Interviewer: The target is a bacterial polymerase nucleotidyl transferase domain-containing protein: MVNFADIQKVARRLGDAAQAESVILFGSYARGNSTQNSDVDFLVIAPSKLPRFKRSRELYQLFKPYFFGMDILVYTPEEVKQDSSNPLSFVASIIKEGKVVYAQGI

The starting nanobody, numbered sequentially like the target, is: QLQLVESGGGLVQAGGSMRLSCAASGSSSNNVAGWHRQAPGKQRELVAAIFDEGTRYDDSVKGRFTISRDNTKNTVYLQMNSLKVEDTAVYYCARITLEGGLLERYWGQGTQVTVSS

Predicted complex (target, then binder):
């Protein structure tokens, strides 16, 4: 199982590379019910001029080959604010259950 | 709204110890907090941070400083041992909350730490 020190190390690299406002751990690792086969799920909240489906590609390259399985989603702060206004949205569920693992300037 | 009050600063001789406290008042559910410092003429820098499941330290303070918290008192601490003159700075407590899906940052007013040789 991936330990939290490695998760924080990856979150730091993601946050720095994306110039992120924050990185949020979600999914089974955030809930504390991960297994040996679980990927580590990251939401990166960062400015971007790219379409959403293109944003994570360069971030995945930082970890090639991967240290562990990871899923990287990149949303802009504006998208997070808009989507979070609907408490049933996917983003709202991530914010609700997630743990902050990187914040710009902290 | 979250309001932060730092305490515990003052004058101490090099090699000494000091503990800073940061009490939060107001409603908050966040568990991310940190200490920053700003020496005269320098930019503010992160000293230590505490997350739900871990801590982070600047390399210059590792092994000497310890961040901790008491959630029952909504208070975060910075224990500073083996203090050096270069640790002299205004120390600021920071808290981060999730508000409407976005991070909001709150800062204390700062407490002066002066280390004399």
């Amino acid at each position: 199982m991936v330990n939290f020190a490695d998760i924080q190390k990856v979150a730091r690299r993601l946050g720095d590379a994306a110039q992120a406002e924050s990185v949020i751990l979600f999914g089974s690792y955030a809930r504390g019910n991960s297994t040996q086969n679980s990927d580590v799920d990251f939401l990166v909240i960062a400015p971007s001029k790219l379409p959403r489906f293109k944003r994570s590609r360069e971030l995945y390259q930082l970890f090639k080959p991967y240290f562990f399985g990871m899923d990287i989603l990149v949303y802009t702060p504006e998208e997070v604010k808009q989507d979070s206004s609907n408490p049933l949205s996917f983003v709202a569920s991530i914010i609700k259950e997630g743990k902050v693992v990187y914040a710009q300037g902290i | 709204q979250l309001q932060l009050v730092e305490s515990g600063g003052g004058l101490v001789q090099a090699g000494g110890s000091m503990r800073l406290s940061c009490a939060a008042s107001g409603s908050s559910s966040n568990n991310v907090a940190g200490w920053h410092r700003q020496a005269p003429g320098k930019q503010r820098e992160l000293v230590a941070a505490i997350f739900d499941e871990g801590t982070r330290y600047d390399d210059s303070v590792k092994g000497r400083f310890t961040i901790s918290r008491d959630n029952t008192k909504n208070t975060v601490y910075l224990q500073m041992n083996s203090l050096k003159v270069e640790d002299t700075a205004v120390y600021y407590c920071a808290r981060i909350t999730l508000e409407g899906g976005l991070l909001e940052r709150y800062w204390g007013q700062g407490t002066q730490v002066t280390v004399s040789s």

Designer: All structures and effects here are model predictions, untested by experiment.

Interviewer: What happens in the first trial, with the binder swaps p.Ile96Tyr/p.Gly101Ile/p.Arg105Tyr in CDR3?

Designer: They are predicted to weaken binding greatly, so the starting design remains the current lead. Originally, Ile96 rests against target Ile106, Gly101 grazes the surface, and Arg105 hydrogen-bonds to the backbone of target Gln104. Afterwards, the binder cannot be placed reliably, and no single swap can be blamed.

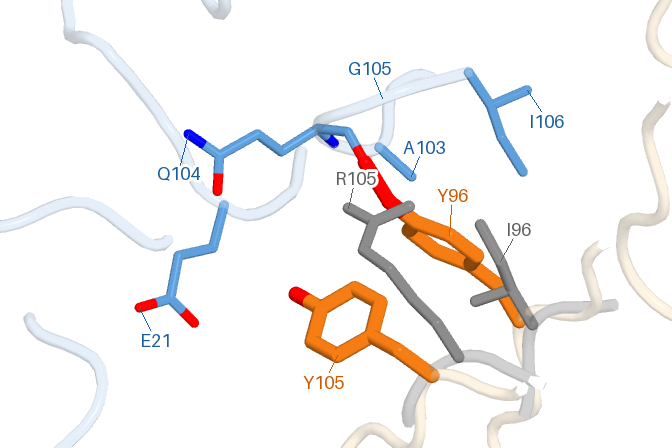
Binder swaps p.Ile96Tyr/p.Arg105Tyr, with old side chains gray, new ones orange, and target residues, including Gln104 and Ile106, blue. Only one of the repeated predictions is pictured each time, with dashes for its possible hydrogen bonds; the text counts only contacts that most of the models share.

Interviewer: What about p.Glu53Ile in CDR2?

Designer: It is predicted to strengthen binding and is kept. Glutamate touches target Phe4 and forms a salt bridge with target Lys99. Isoleucine gives up the bridge but lies against both, while binder Phe51 gains contact with target Tyr102. A nonpolar side chain probably suits the aromatic ring and lysine's hydrocarbon stem.

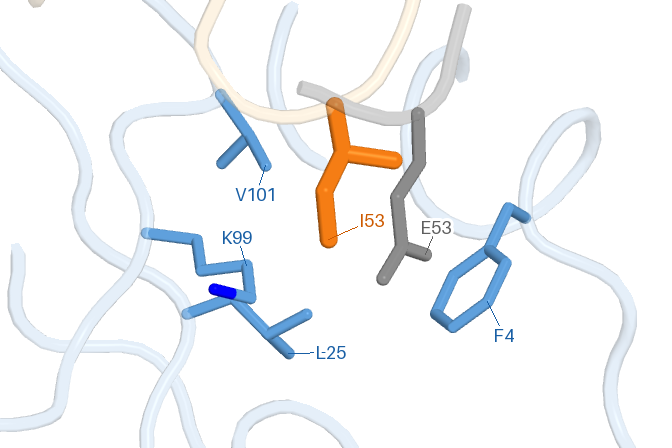
Swap p.Glu53Ile beside target Phe4 and Lys99.

Interviewer: And p.Arg56Val, also in CDR2?

Designer: Predicted binding is about the same, so arginine stays. It sits against the like-charged target Arg12 and hydrogen-bonds to the backbone of target Ile106, whereas valine touches target Gln8. Relieving the repulsion may offset losing the bond.

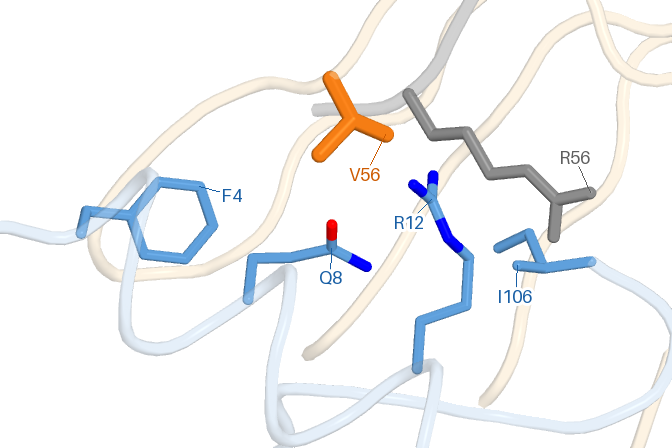
Swap p.Arg56Val with target Gln8, Arg12 and Ile106.

Interviewer: How does p.Arg105Lys fare in CDR3?

Designer: It leaves predicted binding essentially unchanged and is dropped. The backbone hydrogen bond moves from target Gln104 to Gly105, which loses its bond to binder His36. Either long, positive side chain seems able to serve here.

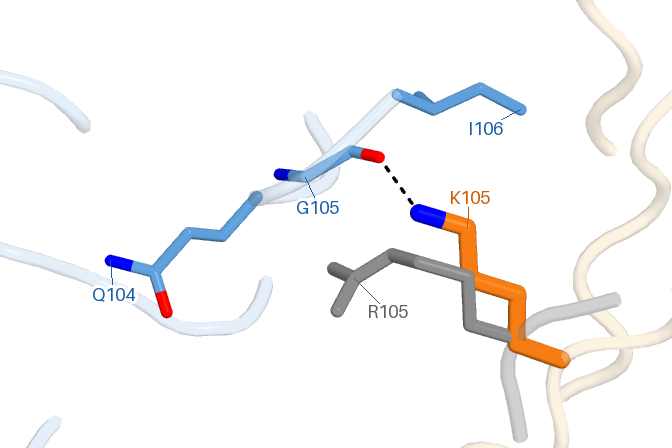
Swap p.Arg105Lys near target Gln104 and Gly105.

Interviewer: What does p.Ile96Val do?

Designer: Predicted binding holds steady, and the current lead stands. Isoleucine contacts target Ala103 and Ile106, while the shorter valine only brushes Ala103. The extra carbon apparently adds little.

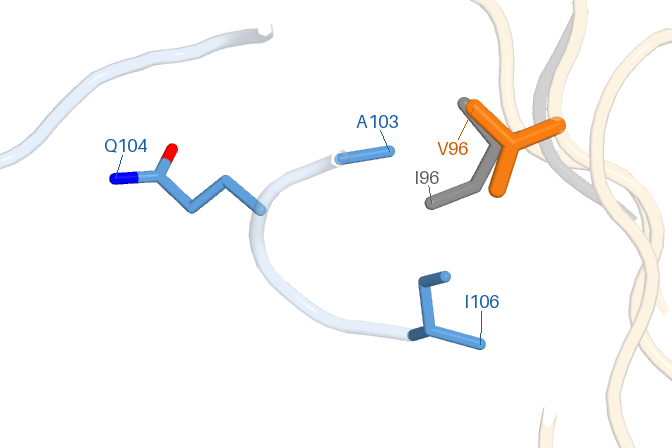
Swap p.Ile96Val beside target Ala103 and Ile106.

Interviewer: Back in CDR2, what about p.Asp52Glu?

Designer: No real change in binding is predicted, so aspartate stays. It touches target Lys99 and Val100 and hydrogen-bonds to the Val100 backbone. Glutamate loses the main-chain pairing but keeps a bond to that backbone and the Lys99 contact, so the added length seems tolerable.

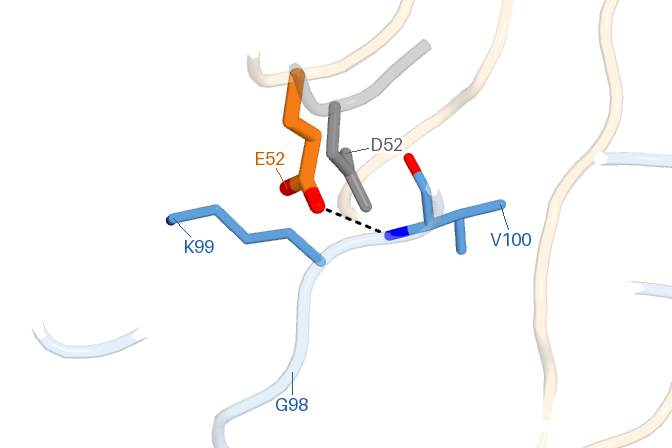
Swap p.Asp52Glu with target Lys99 and Val100.

Interviewer: And p.Asp52Tyr?

Designer: That swap is predicted to weaken binding and is discarded. Tyrosine still touches target Lys99 but loses the Val100 interactions, and binder Ile53 trades Lys99 for target Ile7 and Gln8. The bulky ring may be displacing the loop.

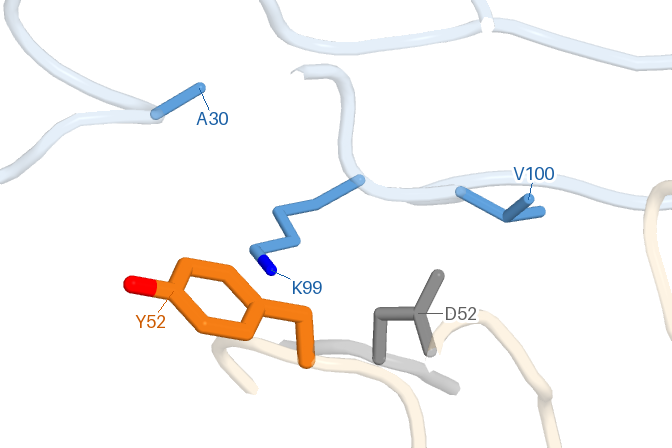
Swap p.Asp52Tyr with target Ala30, Lys99 and Val100.

Interviewer: What comes of p.Ala33Gly in CDR1?

Designer: Binding is predicted to strengthen, and glycine joins the current lead. Both residues merely skim target Ile106, so direct contacts don't explain the gain. Binder His36 shifts its backbone hydrogen bond from target Gly105 to Ile106, and binder Arg105 from target Gln104 to Gly105. Perhaps removing the methyl lets the target's tail settle differently.

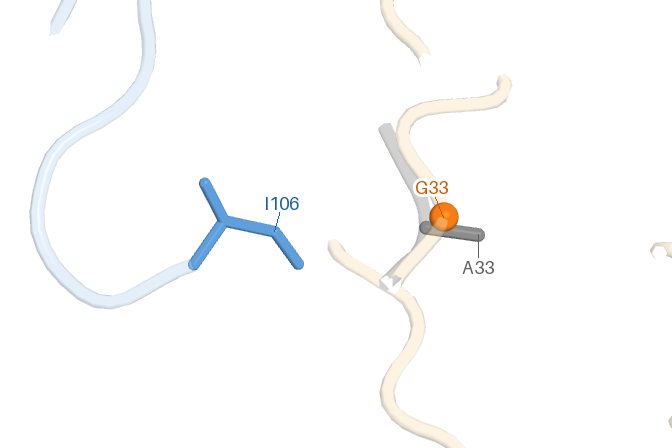
Swap p.Ala33Gly near target Ile106.

Interviewer: How about p.Phe51Val in CDR2?

Designer: This is predicted to weaken binding, so phenylalanine stays. Its ring spans target Val101, Tyr102, Ala103 and Ile106, whereas valine reaches only Val100 and Val101. This largely nonpolar stretch seems to reward broad coverage.

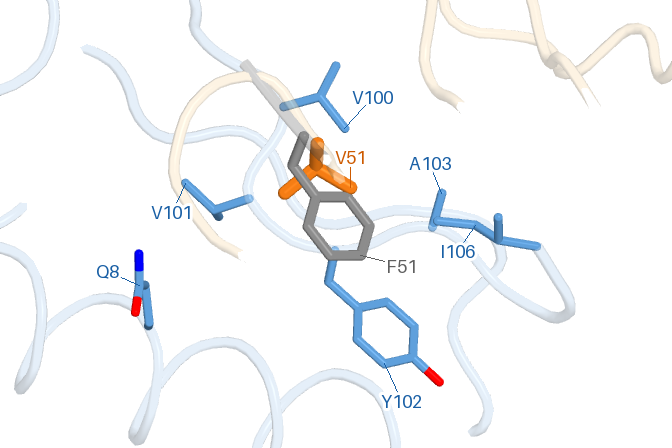
Swap p.Phe51Val with target Val101, Tyr102, Ala103 and Ile106.

Interviewer: What happens with p.Leu98Tyr in CDR3?

Designer: It is predicted to strengthen binding and is carried forward. Leucine touches target Ile24 and Ile95. Tyrosine lies against target Ile45 and Ile95 and hydrogen-bonds to target Glu21 and Ser22. A ring tipped with a hydroxyl plausibly suits a greasy patch with a polar rim.

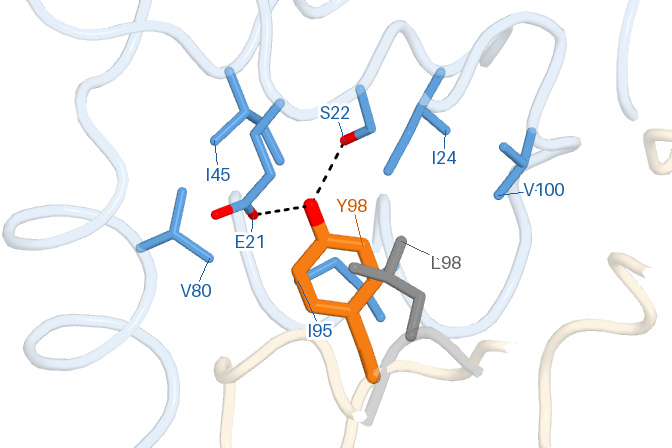
Swap p.Leu98Tyr among target Glu21, Ser22, Ile45 and Ile95.

Interviewer: And p.Tyr98Arg at that same position?

Designer: Predicted binding is comparable, and tyrosine stays. Arginine exchanges tyrosine's partners for contact with target Lys96 and a hydrogen bond to the backbone of target Gly98. A long side chain with a polar tip may matter more than any particular partner.

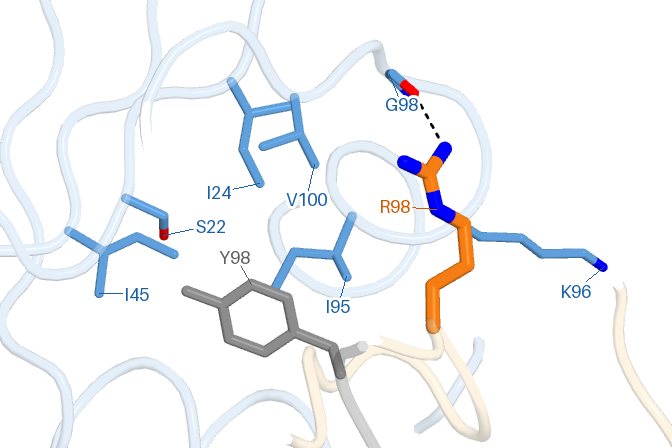
Swap p.Tyr98Arg with target Ile95, Lys96 and Gly98.

Interviewer: What does p.Ala49Arg do in CDR2?

Designer: It is predicted to weaken binding sharply and is dropped. Alanine nestles against target Ile106. Arginine keeps that contact and adds backbone hydrogen bonds to target Ala103 and Ile106, but binder His36, Ile53 and Thr55 lose their bonds to the target. Fitting so large a residue probably disturbs its neighbours.

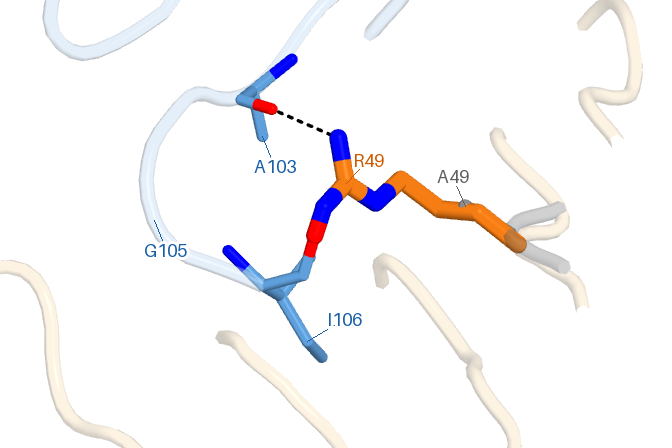
Swap p.Ala49Arg beside target Ala103 and Ile106.

Interviewer: In CDR1, what about p.Val32Arg?

Designer: The predicted effect on binding is neutral, so valine stays. It touches target Val100 and Ile106, while arginine keeps only Val100. Binder Phe51 picks up contact with Ile106.

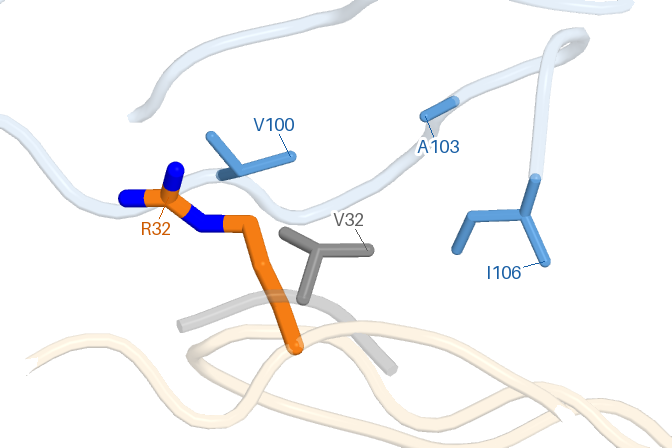
Swap p.Val32Arg near target Val100 and Ile106.

Interviewer: How does p.Arg56Trp fare?

Designer: Binding is predicted to weaken greatly, and the current lead stands. In that design arginine only grazes target Arg12. Tryptophan presses against it, while binder Ala49 loses target Ile106 and binder Ile53 loses its main-chain bond to target Val100. The rigid ring may push CDR2 out of place.

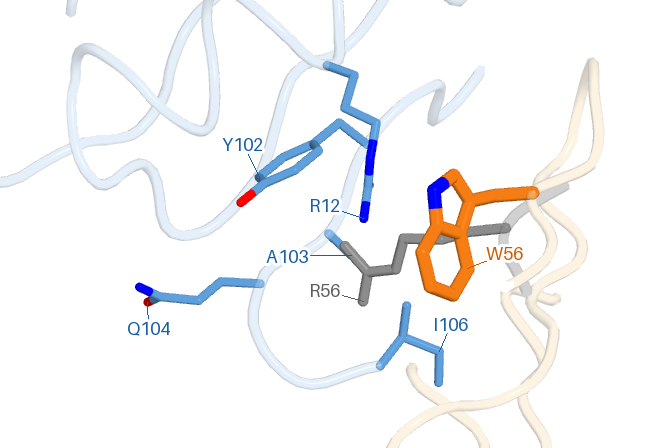
Swap p.Arg56Trp with target Arg12 and Ile106.

Interviewer: And p.Val32Leu?

Designer: It is predicted to weaken binding severely and is discarded. Leucine keeps target Val100 but loses Ile106, and binder Tyr98 loses its bond to target Glu21. Yet the tolerated arginine also loses Ile106, so neither that contact nor size explains the drop. Leucine's branching may fit poorly.

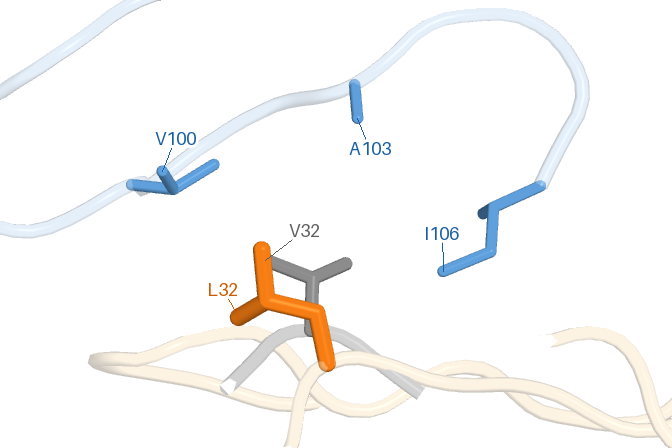
Swap p.Val32Leu near target Val100 and Ile106.

Interviewer: What about p.Asp52Pro/p.Ile96Val/p.Leu102Thr, across CDR2 and CDR3?

Designer: Together they are predicted to strengthen binding, and all are kept. Pro52 retains target Lys99 but gives up the hydrogen bonds to target Val100. Val96 maintains contact with target Ile106, and Thr102 mostly withdraws from leucine's partner, target Lys81. Binder Leu46 and Phe51 regain target Ile106, and binder Ile53 reaches target Ile7. Proline might stiffen the loop usefully, but no swap can be credited alone.

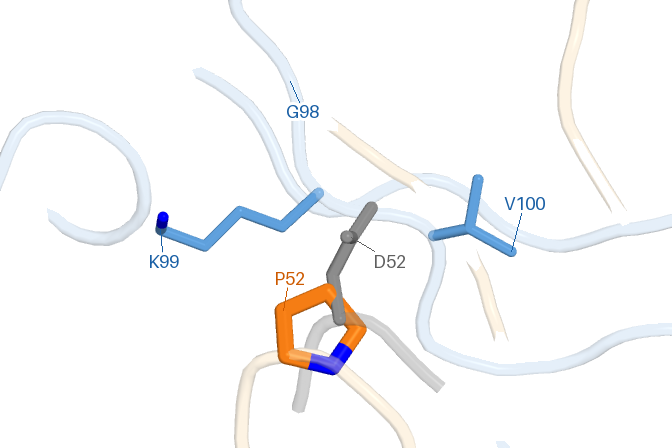
Swap p.Asp52Pro beside target Gly98, Lys99 and Val100.

Interviewer: Which design comes out best overall?

Designer: The one carrying p.Ala33Gly/p.Asp52Pro/p.Glu53Ile/p.Ile96Val/p.Leu98Tyr/p.Leu102Thr, predicted to bind far more strongly than the start: QLQLVESGGGLVQAGGSMRLSCAASGSSSNNVGGWHRQAPGKQRELVAAIFPIGTRYDDSVKGRFTISRDNTKNTVYLQMNSLKVEDTAVYYCARVTYEGGTLERYWGQGTQVTVSS

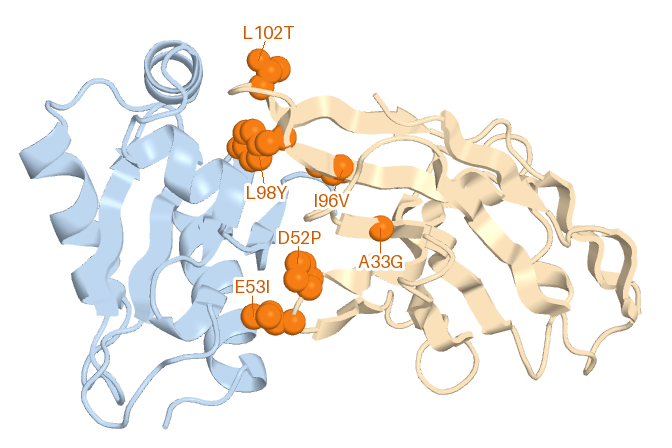
The final complex, with the target pale blue, the binder pale orange, and side chains that differ from the start as orange spheres.

Interviewer: So what does this target want from a binder?

Designer: The predictions favor nonpolar coverage of the strand around target Val101, the nearby helix and the terminal Ile106. Binder position 51 does better with an aromatic ring than with valine. Position 53 prefers a hydrophobic residue against target Phe4, Ile7, Gln8 and Val101. Binder position 98 suits a long side chain that can also hydrogen-bond, such as tyrosine or arginine.

Around target Ile106, the models favor small binder residues: valine at 32, glycine at 33 and alanine at 49, with valine or isoleucine at 96. They disfavor leucine at 32, arginine at 49, tyrosine at 52 and tryptophan at 56. Added bulk in CDR2 can make new contacts yet lower predicted binding, probably by unsettling those already there.